Editing a minibinder against a Caryophanon macro domain protein

The target was a macro domain-containing protein from Caryophanon, and the sequence shown may be a single domain of it. The binding site consisted mostly of loops, bordered by helix and strand. All structures here were computed, and every gain, loss or tie was likewise an estimate rather than a measurement.

Target sequence: MPYEFVNTPIEQMSVEAIVNPTNMFMQFSEGLSARLSECAGPAMQQDCTKLAPLHADEILITQGYNLPAKWVLHVLVPQWIEQGEEAISLCYARILQDAVTQRIHSLAMPLLCCEQVGFPKERSRQLATEVMDVFLRKHPTLHIYITDEQTPSA

Starting binder, 91 residues: PSEEESFLMALKTLLYYKVNPVGFKSYEEFKKQMKEFLKIKEFPVNEKLLELAEKIADEIVEEFGELSYEKVDKIIDYIEENGLAKKYLNQ

Here is the predicted structure of the unmutated complex.
């Protein structure tokens, strides 16, 4: 399968790129972004602060710093309450397209909008799967890891 | 950074929010995070400066209608290049 669900924390994934869901200010002070910032070291936050504000239609790529991943894709999290589920599907699609454009062959990302804004995990998984099923038919060399750290260890 | 630069950075981020408020539950949450962000970037704003930036942002939205990121950048560049920030600050 071109994608799989894993329990490994995203900051520990040894892949070409990982996804950091954030907002326009890229302040990595809580949640997944804080874990990434702590593991990456202070330079990631410092560099991103210089480059903020981030546009909603941008994906900012940085080096991995002290993370096992080579690259970090910083993306804005859609506010699903106001913008609907279609914004989440579009965000997944933009991430996959950028990975292909950057010639990334292995990518890890969390379920979008769940930790960040409370969107149901099962529904985000369905949206991700729908996007990945269509997209990866055209891009068979891209392998995706969906990290779900609250999934039971079994 | 001067008061002028802090005003322009605040205005720019307010206009970006008007283009797309992605990642914020409310304007109040955005504003709280923006103030902290501006402090970290060394563009501090007090309440008077922020209120002025909000007023000017509202006037820009009213005048230009629908905004895009490119249009916001052009507007901010125009204000900076023509010294209009000083005019707003001296009101």
């Amino acid at each position: 399968m071109p994608y799989e669900f894993v329990n490994t924390p995203i900051e520990q994934m040894s892949v070409e790129a990982i996804v950091n869901p954030t907002n326009m200010f890229m302040q990595f002070s809580e949640g997944l972004s804080a874990r990434l910032s702590e593991c990456a070291g202070p330079a990631m936050q410092q560099d991103c602060t210089k480059l903020a504000p981030l546009h909603a239609d941008e994906i900012l790529i940085t080096q991995g710093y002290n993370l096992p991943a080579k690259w970090v894709l910083h993306v804005l999290v859609p506010q699903w309450i106001e913008q609907g589920e279609e914004a989440i599907s579009l965000c997944y699609a933009r991430i996959l397209q950028d990975a292909v454009t950057q010639r990334i062959h292995s990518l890890a990302m969390p379920l979008l909008c769940c930790e960040q804004v409370g969107f149901p995990k099962e529904r985000s998984r369905q949206l991700a799967t729908e996007v990945m099923d269509v997209f990866l038919r055209k891009h068979p060399t891209l392998h995706i890891y969906i990290t779900d750290e609250q999934t039971p260890s079994a | 950074p001067s008061e002028e630069e802090s005003f322009l950075m605040a205005l720019k981020t307010l206009l970006y929010y008007k283009v797309n408020p992605v990642g914020f539950k409310s304007y109040e949450e955005f504003k709280k995070q923006m103030k902290e962000f501006l402090k970290i970037k060394e563009f501090p704003v007090n309440e008077k400066l922020l209120e002025l930036a909000e007023k000017i942002a509202d006037e820009i939205v009213e005048e230009f209608g629908e905004l895009s990121y490119e249009k916001v950048d052009k507007i901010i560049d125009y204000i900076e290049e023509n010294g209009l920030a000083k005019k707003y600050l001296n009101q």

In the starting model, the binder's Thr13, Phe24, Phe30, Gln33, Met34 and Phe37 gathered around target Phe25, while its Tyr16 and Tyr69 met target His55. A script chose the edits and applied each set to the running best, initially this starting design.

Mutant 1. If tested, T13W with M34F would be expected to come out behind the running best. Both original residues, in helices 1 and 2 respectively, had rested against target Phe25. Phe34 still did, but Trp13 lay against target Met24 and Pro53 instead, and binder Tyr16 lost its hydrogen bond to target His55. The added bulk may have disturbed the fit, though neither edit could be blamed individually.

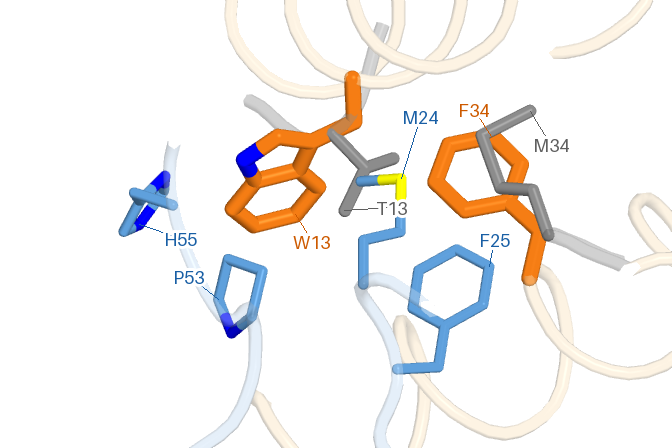
T13W and M34F beside target Met24, Phe25, Pro53 and His55, with old side chains gray, new ones orange and target residues blue. In every panel, a dashed line is a polar contact in that particular model; the description keeps to bonds found in a majority of the models.

Mutant 2. The F24Y mutant looked like a long step backward in predicted binding. Binder Phe24, in a loop, had nestled against target Asn23, Met24 and Phe25. With tyrosine, no reliable placement of the binder emerged. The edit added only a hydroxyl group, and there were no new contacts to show why it cost so much.

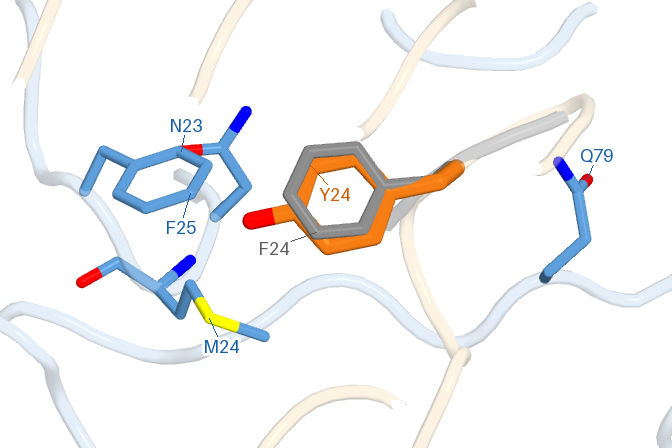
F24Y, laid onto the earlier design's pose, with target Asn23, Met24, Phe25 and Gln79.

Mutant 3. For F30Q, the model indicated impaired binding. The phenylalanine in helix 2 had pressed against target Met24 and Phe25, whereas glutamine only grazed them. Binder Thr13 gained a contact with target Met24, but this apparently did not make up for replacing a broad nonpolar ring with a polar amide.

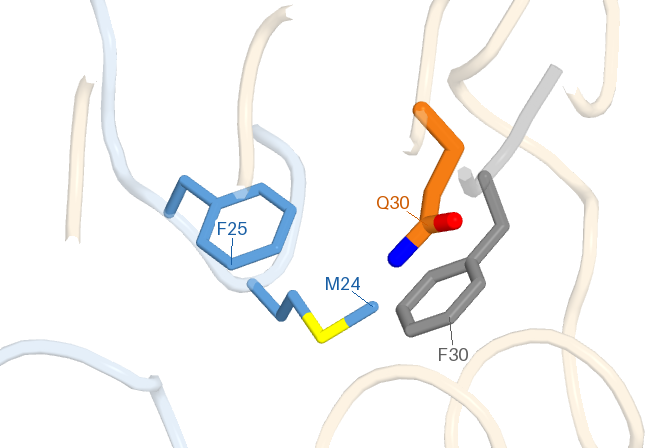
F30Q with target Met24 and Phe25.

Mutant 4. The predicted consequence of Y16G, N20S and F37L was a large loss. Binder Tyr16, in helix 1, had covered target Met24, Pro53 and His55 and hydrogen-bonded to the histidine. Binder Phe37, in helix 2, had met target Phe25 and Ala52, while loop residue Asn20 contributed little contact. The mutant had no dependable pose. Removing aromatic rings from both helices was a plausible cause, and glycine also tends to weaken a helix.

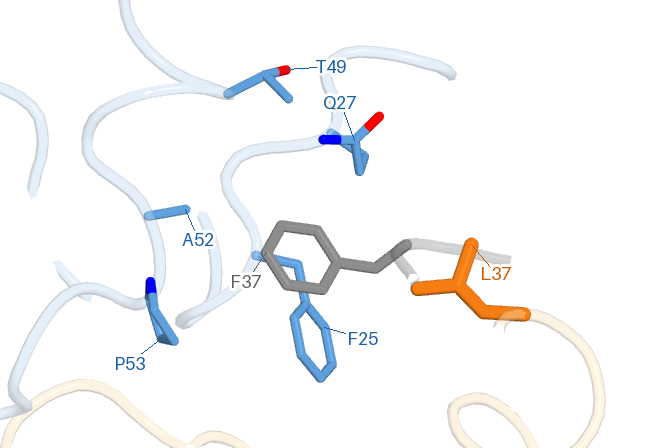
F37L, superimposed on the earlier design's pose, with target Phe25, Ala52 and Pro53.

Mutant 5. Against the running best, Y17S with F37M lost on predicted affinity. Position 17, in helix 1, only brushed target Met24 with either side chain. Binder Met37 retained the phenylalanine's contact with target Phe25 but not with Ala52. Binder Tyr16, Val22 and Phe24 also lost interactions, suggesting a wider loosening of the interface.

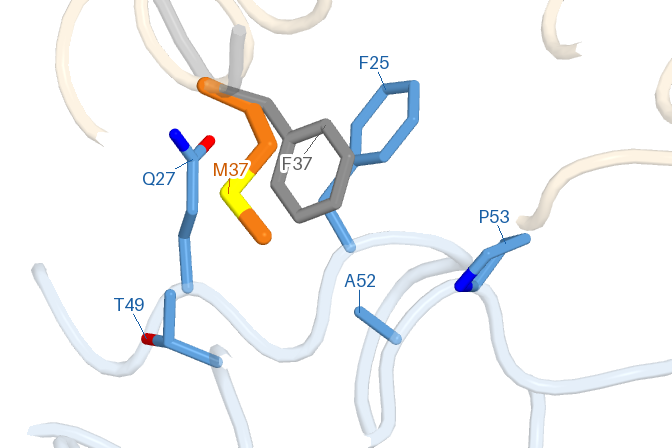
F37M with target Phe25, Ala52 and Pro53.

Mutant 6. Q33P, M34W and K41L together were predicted to fall far behind the running best. All lay in helix 2, where Gln33 had hydrogen-bonded to target Asn23, Met34 had touched target Phe25, and Lys41 had bonded to the backbone of target Thr49 and Ala52. The complex could no longer be modelled with confidence. Proline disrupts helices, tryptophan needs room and a leucine side chain cannot donate hydrogen bonds, so any of them could have contributed.

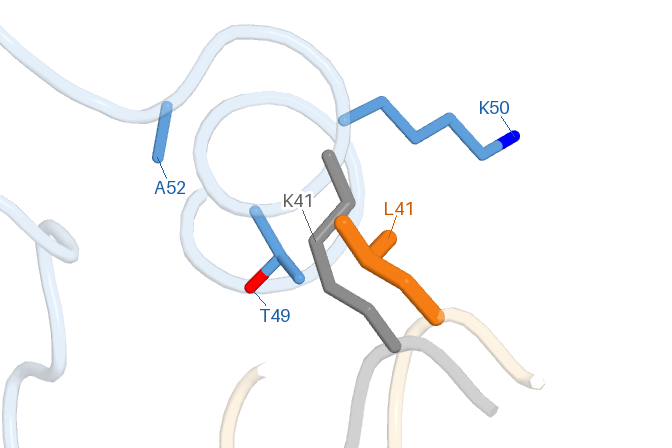
K41L with target Thr49, Lys50 and Ala52.

Mutant 7. The mutant carrying F24Y, K25A and Q33I looked like a step backward in the calculations. This time binder Tyr24 kept the phenylalanine's partners and added a hydrogen bond to the backbone of target Met24, so tyrosine could be accommodated. The backbone of binder Ala25 bonded to target Gln79, where the lysine had made no steady contact. Binder Ile33 still touched target Phe25 but could not reproduce the glutamine's bond to Asn23, which may have offset those gains.

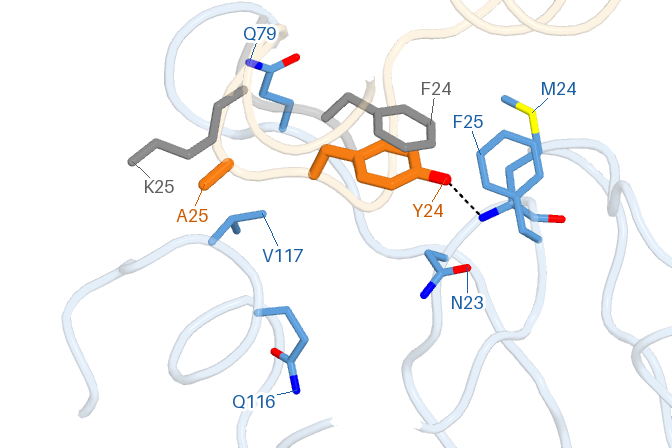
F24Y and K25A with target Asn23, Met24, Phe25 and Gln79.

Mutant 8. The model left binding about unchanged for Y17F with Y69L, and the running best stayed. Binder Phe17 made no steady target contact. In helix 4, Leu69 remained against target His55 but gave up the tyrosine's packing and backbone hydrogen bond at target Ala56. Binder Phe37 gained target Pro53, while Tyr16, Val22 and Phe30 each lost an interaction. The contacts did not readily explain a tie.

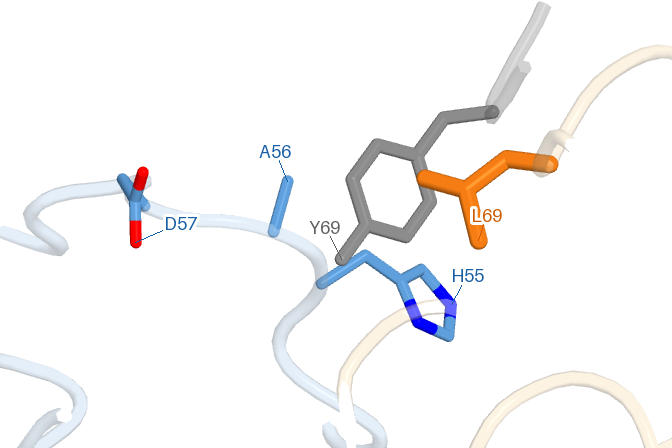
Y69L with target His55, Ala56 and Asp57.

Mutant 9. For Y69L alone, the computed consequence was a loss. Leucine again touched target His55 without engaging Ala56, and the binder also lost Tyr16's bond to target His55 and Val22's contact with target Val77. Tyrosine's reach and hydroxyl therefore seemed useful here, although Y17F had apparently compensated for their absence in the preceding mutant.

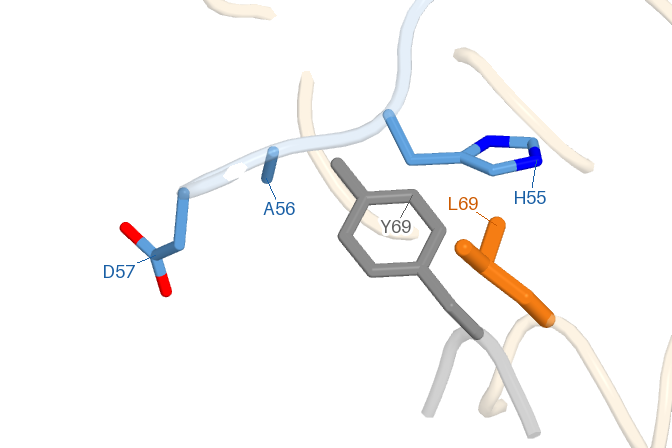
The lone Y69L edit with target His55, Ala56 and Asp57.

Mutant 10. Against the running best, the combination of Y17L, N20S and F37L lost heavily on predicted affinity. No trustworthy pose was found. Binder Tyr17 and Asn20 had only skimmed the target, making the loss of Phe37's ring beside target Phe25 and Ala52 the more obvious suspect. However, N20S had also accompanied F37L in mutant 4, so their effects remained entangled.

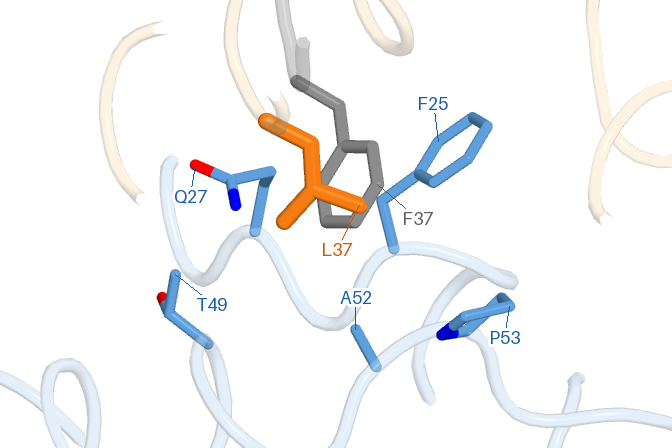
F37L with target Phe25, Gln27 and Ala52.

Mutant 11. If tested, M9Y would be expected to come out ahead, and it became the running best. The methionine in helix 1 had made no steady target contact, whereas tyrosine just reached target Ala52 and Pro53. Its ring may have extended the nonpolar edge of the interface. That light touch was an incomplete explanation, since the binder also lost Tyr16's bond to target His55 and Phe30's contact with target Met24.

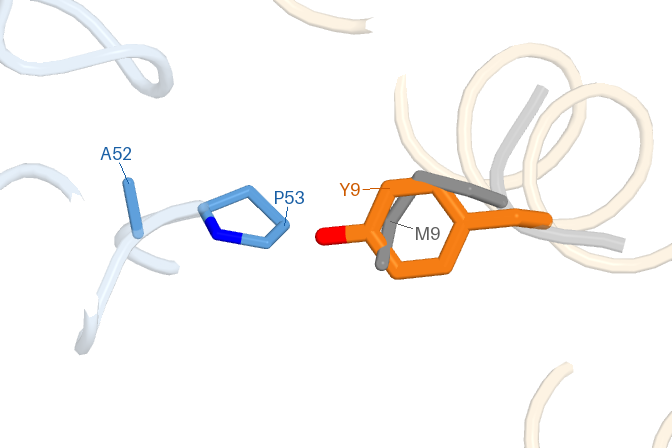
M9Y with target Ala52 and Pro53.

Mutant 12. F30L looked like a severe setback in predicted binding. Binder Phe30 had been lying against target Phe25, and with leucine the binder had no convincing placement. Taken with F30Q, this suggested that the position needed the size and flat face of a ring, and that nonpolar character alone was insufficient.

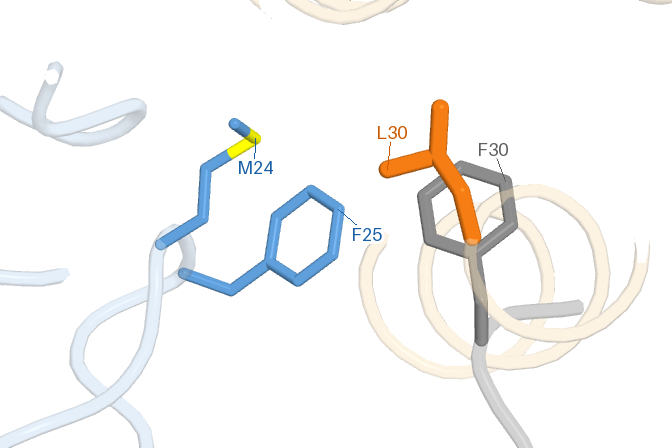
F30L with target Met24 and Phe25.

Mutant 13. Modelled binding was impaired by the combination of N20F, F37M and Y69R. Binder Phe20 touched target Ala56, as the asparagine had in the running best. Binder Met37 kept target Phe25 but traded Ala52 for Gln27, and binder Arg69 kept target His55 but lost Ala56. Binder Lys41 also lost bonds to the backbone of target Lys50 and Ala52. New contacts from the binder's Val22, Phe24 and Phe30 apparently could not compensate.

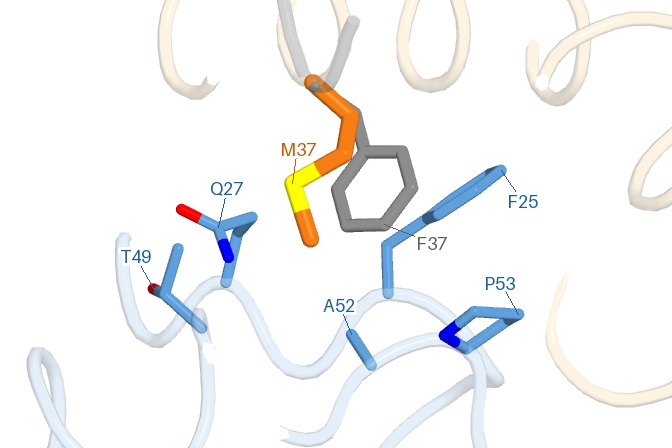
F37M with target Phe25, Gln27 and Ala52.

Mutant 14. T13L with E66K brought a predicted gain, and both edits joined M9Y in the running best. Binder Leu13 kept the threonine's contact with target Phe25 and added Pro53, while binder Tyr16 recovered its bond to target His55. A medium-sized nonpolar side chain seemed to bridge these target rings, whereas tryptophan had lost Phe25. Loop position 66 made no steady target contact before or after, but a contribution from its charge reversal could not be excluded.

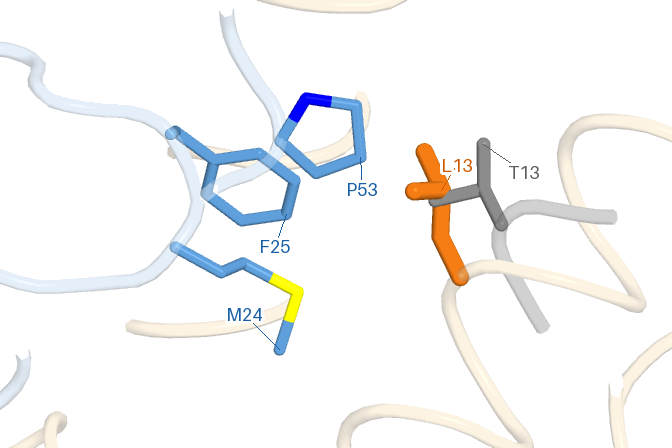
T13L with target Met24, Phe25 and Pro53.

Mutant 15. Against the running best, the mutant with N20D, P44F and K71L won on predicted affinity, and all three edits were carried forward. Binder Asn20 had by then been resting on target Gln79. Aspartate instead touched target Ala56 and hydrogen-bonded to Gln83, whose amide suits a carboxylate partner. Nearby, binder Val22 exchanged target Gln79 and Val117 for Ala56 and Leu76, and binder Gly23 formed a backbone-to-backbone bond with target Val77. A better-seated loop was a plausible explanation, although binder Phe44 and Leu71, neither in steady target contact, could have acted indirectly.

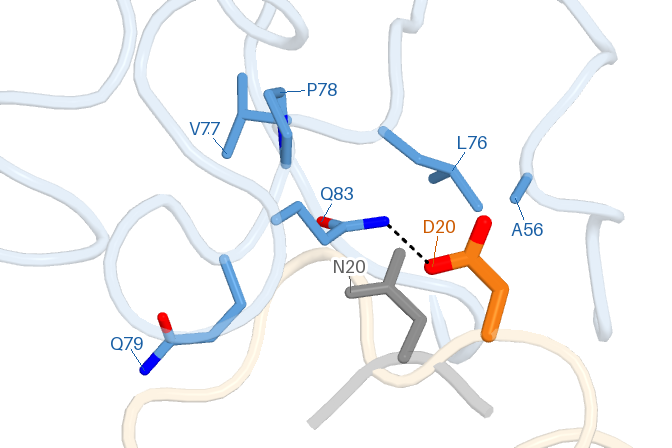
N20D with target Ala56, Val77, Gln79 and Gln83.

Mutant 16. P21E, F37L and K41R together were expected to finish well behind the running best. Replacing the binder's loop proline put a negative charge near target Glu82, and binder Asp20 lost its bond to target Gln83. Binder Leu37 kept target Phe25 but lost Gln27 and Ala52. Binder Arg41 added bonds to the backbone of target Lys50 and Ala52, but repulsion and reduced packing probably outweighed them.

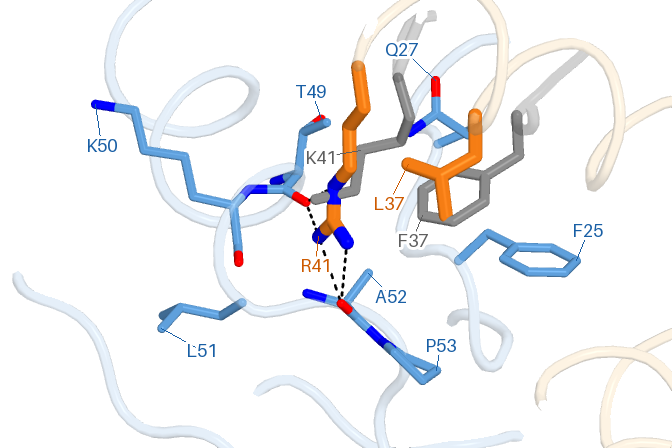
F37L and K41R with target Phe25, Gln27, Thr49, Lys50 and Ala52.

Mutant 17. F24L with F37Y looked like a major step backward in the model. Binder Leu24 lost the ring's close fit against target Asn23, Met24 and Phe25, only grazing Asn23, Gln79 and Val117. Binder Tyr37 retained target Phe25 and Ala52 and bonded to the latter's backbone, but lost Gln27. Binder Tyr16, Val22 and Ile40 also shed contacts. The missing ring at position 24 seemed the likelier cause, though the edits were not separated.

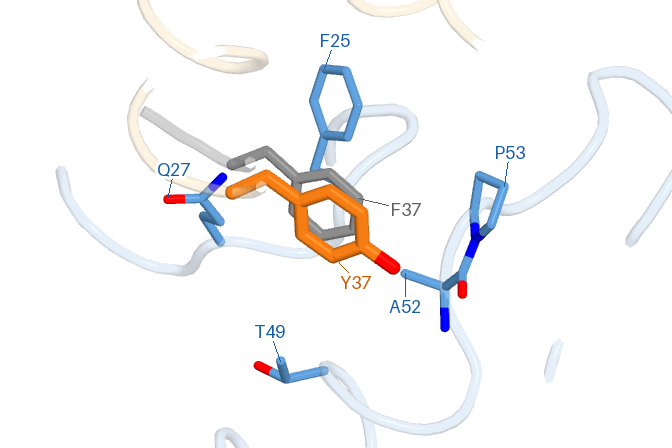
F37Y with target Phe25, Gln27 and Ala52.

Mutant 18. For E36N, the model indicated essentially unaltered binding, and the edit was not kept. This helix 2 position had no steady target contact as either residue, consistent with its charge mattering little. Binder Tyr69 lost its packing against target Ala56 without evident cost.

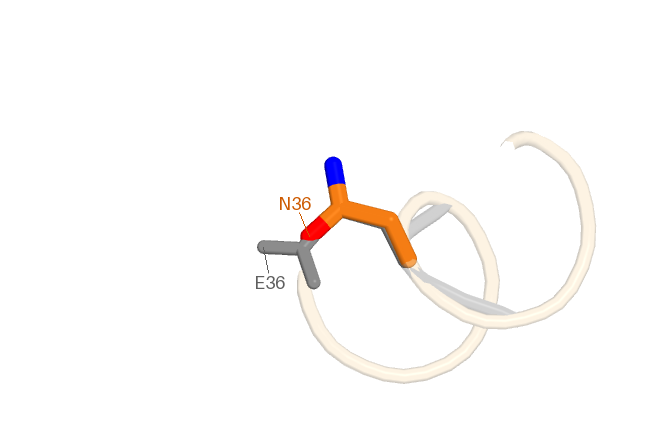
E36N, with no target residue near enough to be drawn.

The best design overall was mutant 15, carrying M9Y, T13L, N20D, P44F, E66K and K71L. It was predicted to bind far better than the starting design, and its interface was modelled with confidence.

Final sequence: PSEEESFLYALKLLLYYKVDPVGFKSYEEFKKQMKEFLKIKEFFVNEKLLELAEKIADEIVEEFGKLSYELVDKIIDYIEENGLAKKYLNQ

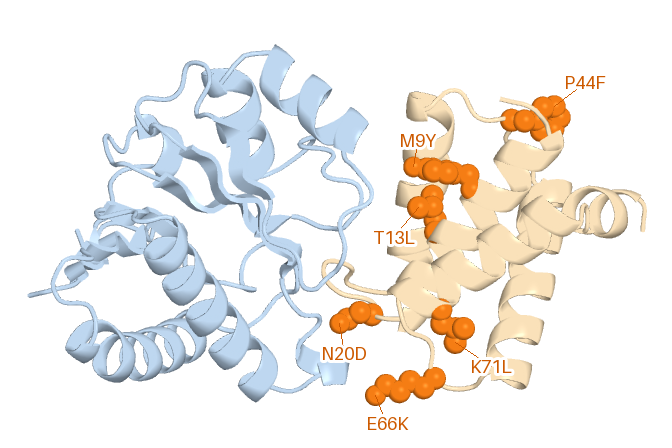
The whole final complex, with the target pale blue, the binder pale orange and side chains that differ from the start as orange spheres.

The predictions favored a largely aromatic, nonpolar cradle around target Met24 and Phe25. Phenylalanine at binder positions 24 and 30 had the clearest support, from single edits. Every mutant that replaced binder Phe37 also fared worse, though always with other edits present. Binder Met34 and Gln33 completed the cradle, the latter hydrogen-bonding to target Asn23. Toward target Pro53, the preferred designs had tyrosine at binder position 9 and a medium-sized nonpolar residue, leucine, at 13.

Around this core, the favored arrangement used binder Tyr16 and Tyr69 for both packing and hydrogen bonding at target His55 and Ala56, and binder Lys41 as a donor to the backbone of target Thr49. In the binder's loop, Asp20 accepted a hydrogen bond from target Gln83, nonpolar Val22 lay along target Leu76, Val77 and Pro78, and the backbones of Gly23 and Lys25 bonded to target Val77 and Gln79.

The predictions argued against exchanging the central rings for leucine or polar residues, and against adding a hydroxyl at binder position 24. More tentatively, because they came from combined edits, they disfavored tryptophan at binder positions 13 and 34, glycine or proline in the contacting helices, and a negative charge beside target Glu82. Extra hydrogen bonds did not rescue mutants that had lost packing around target Phe25 and its neighbors.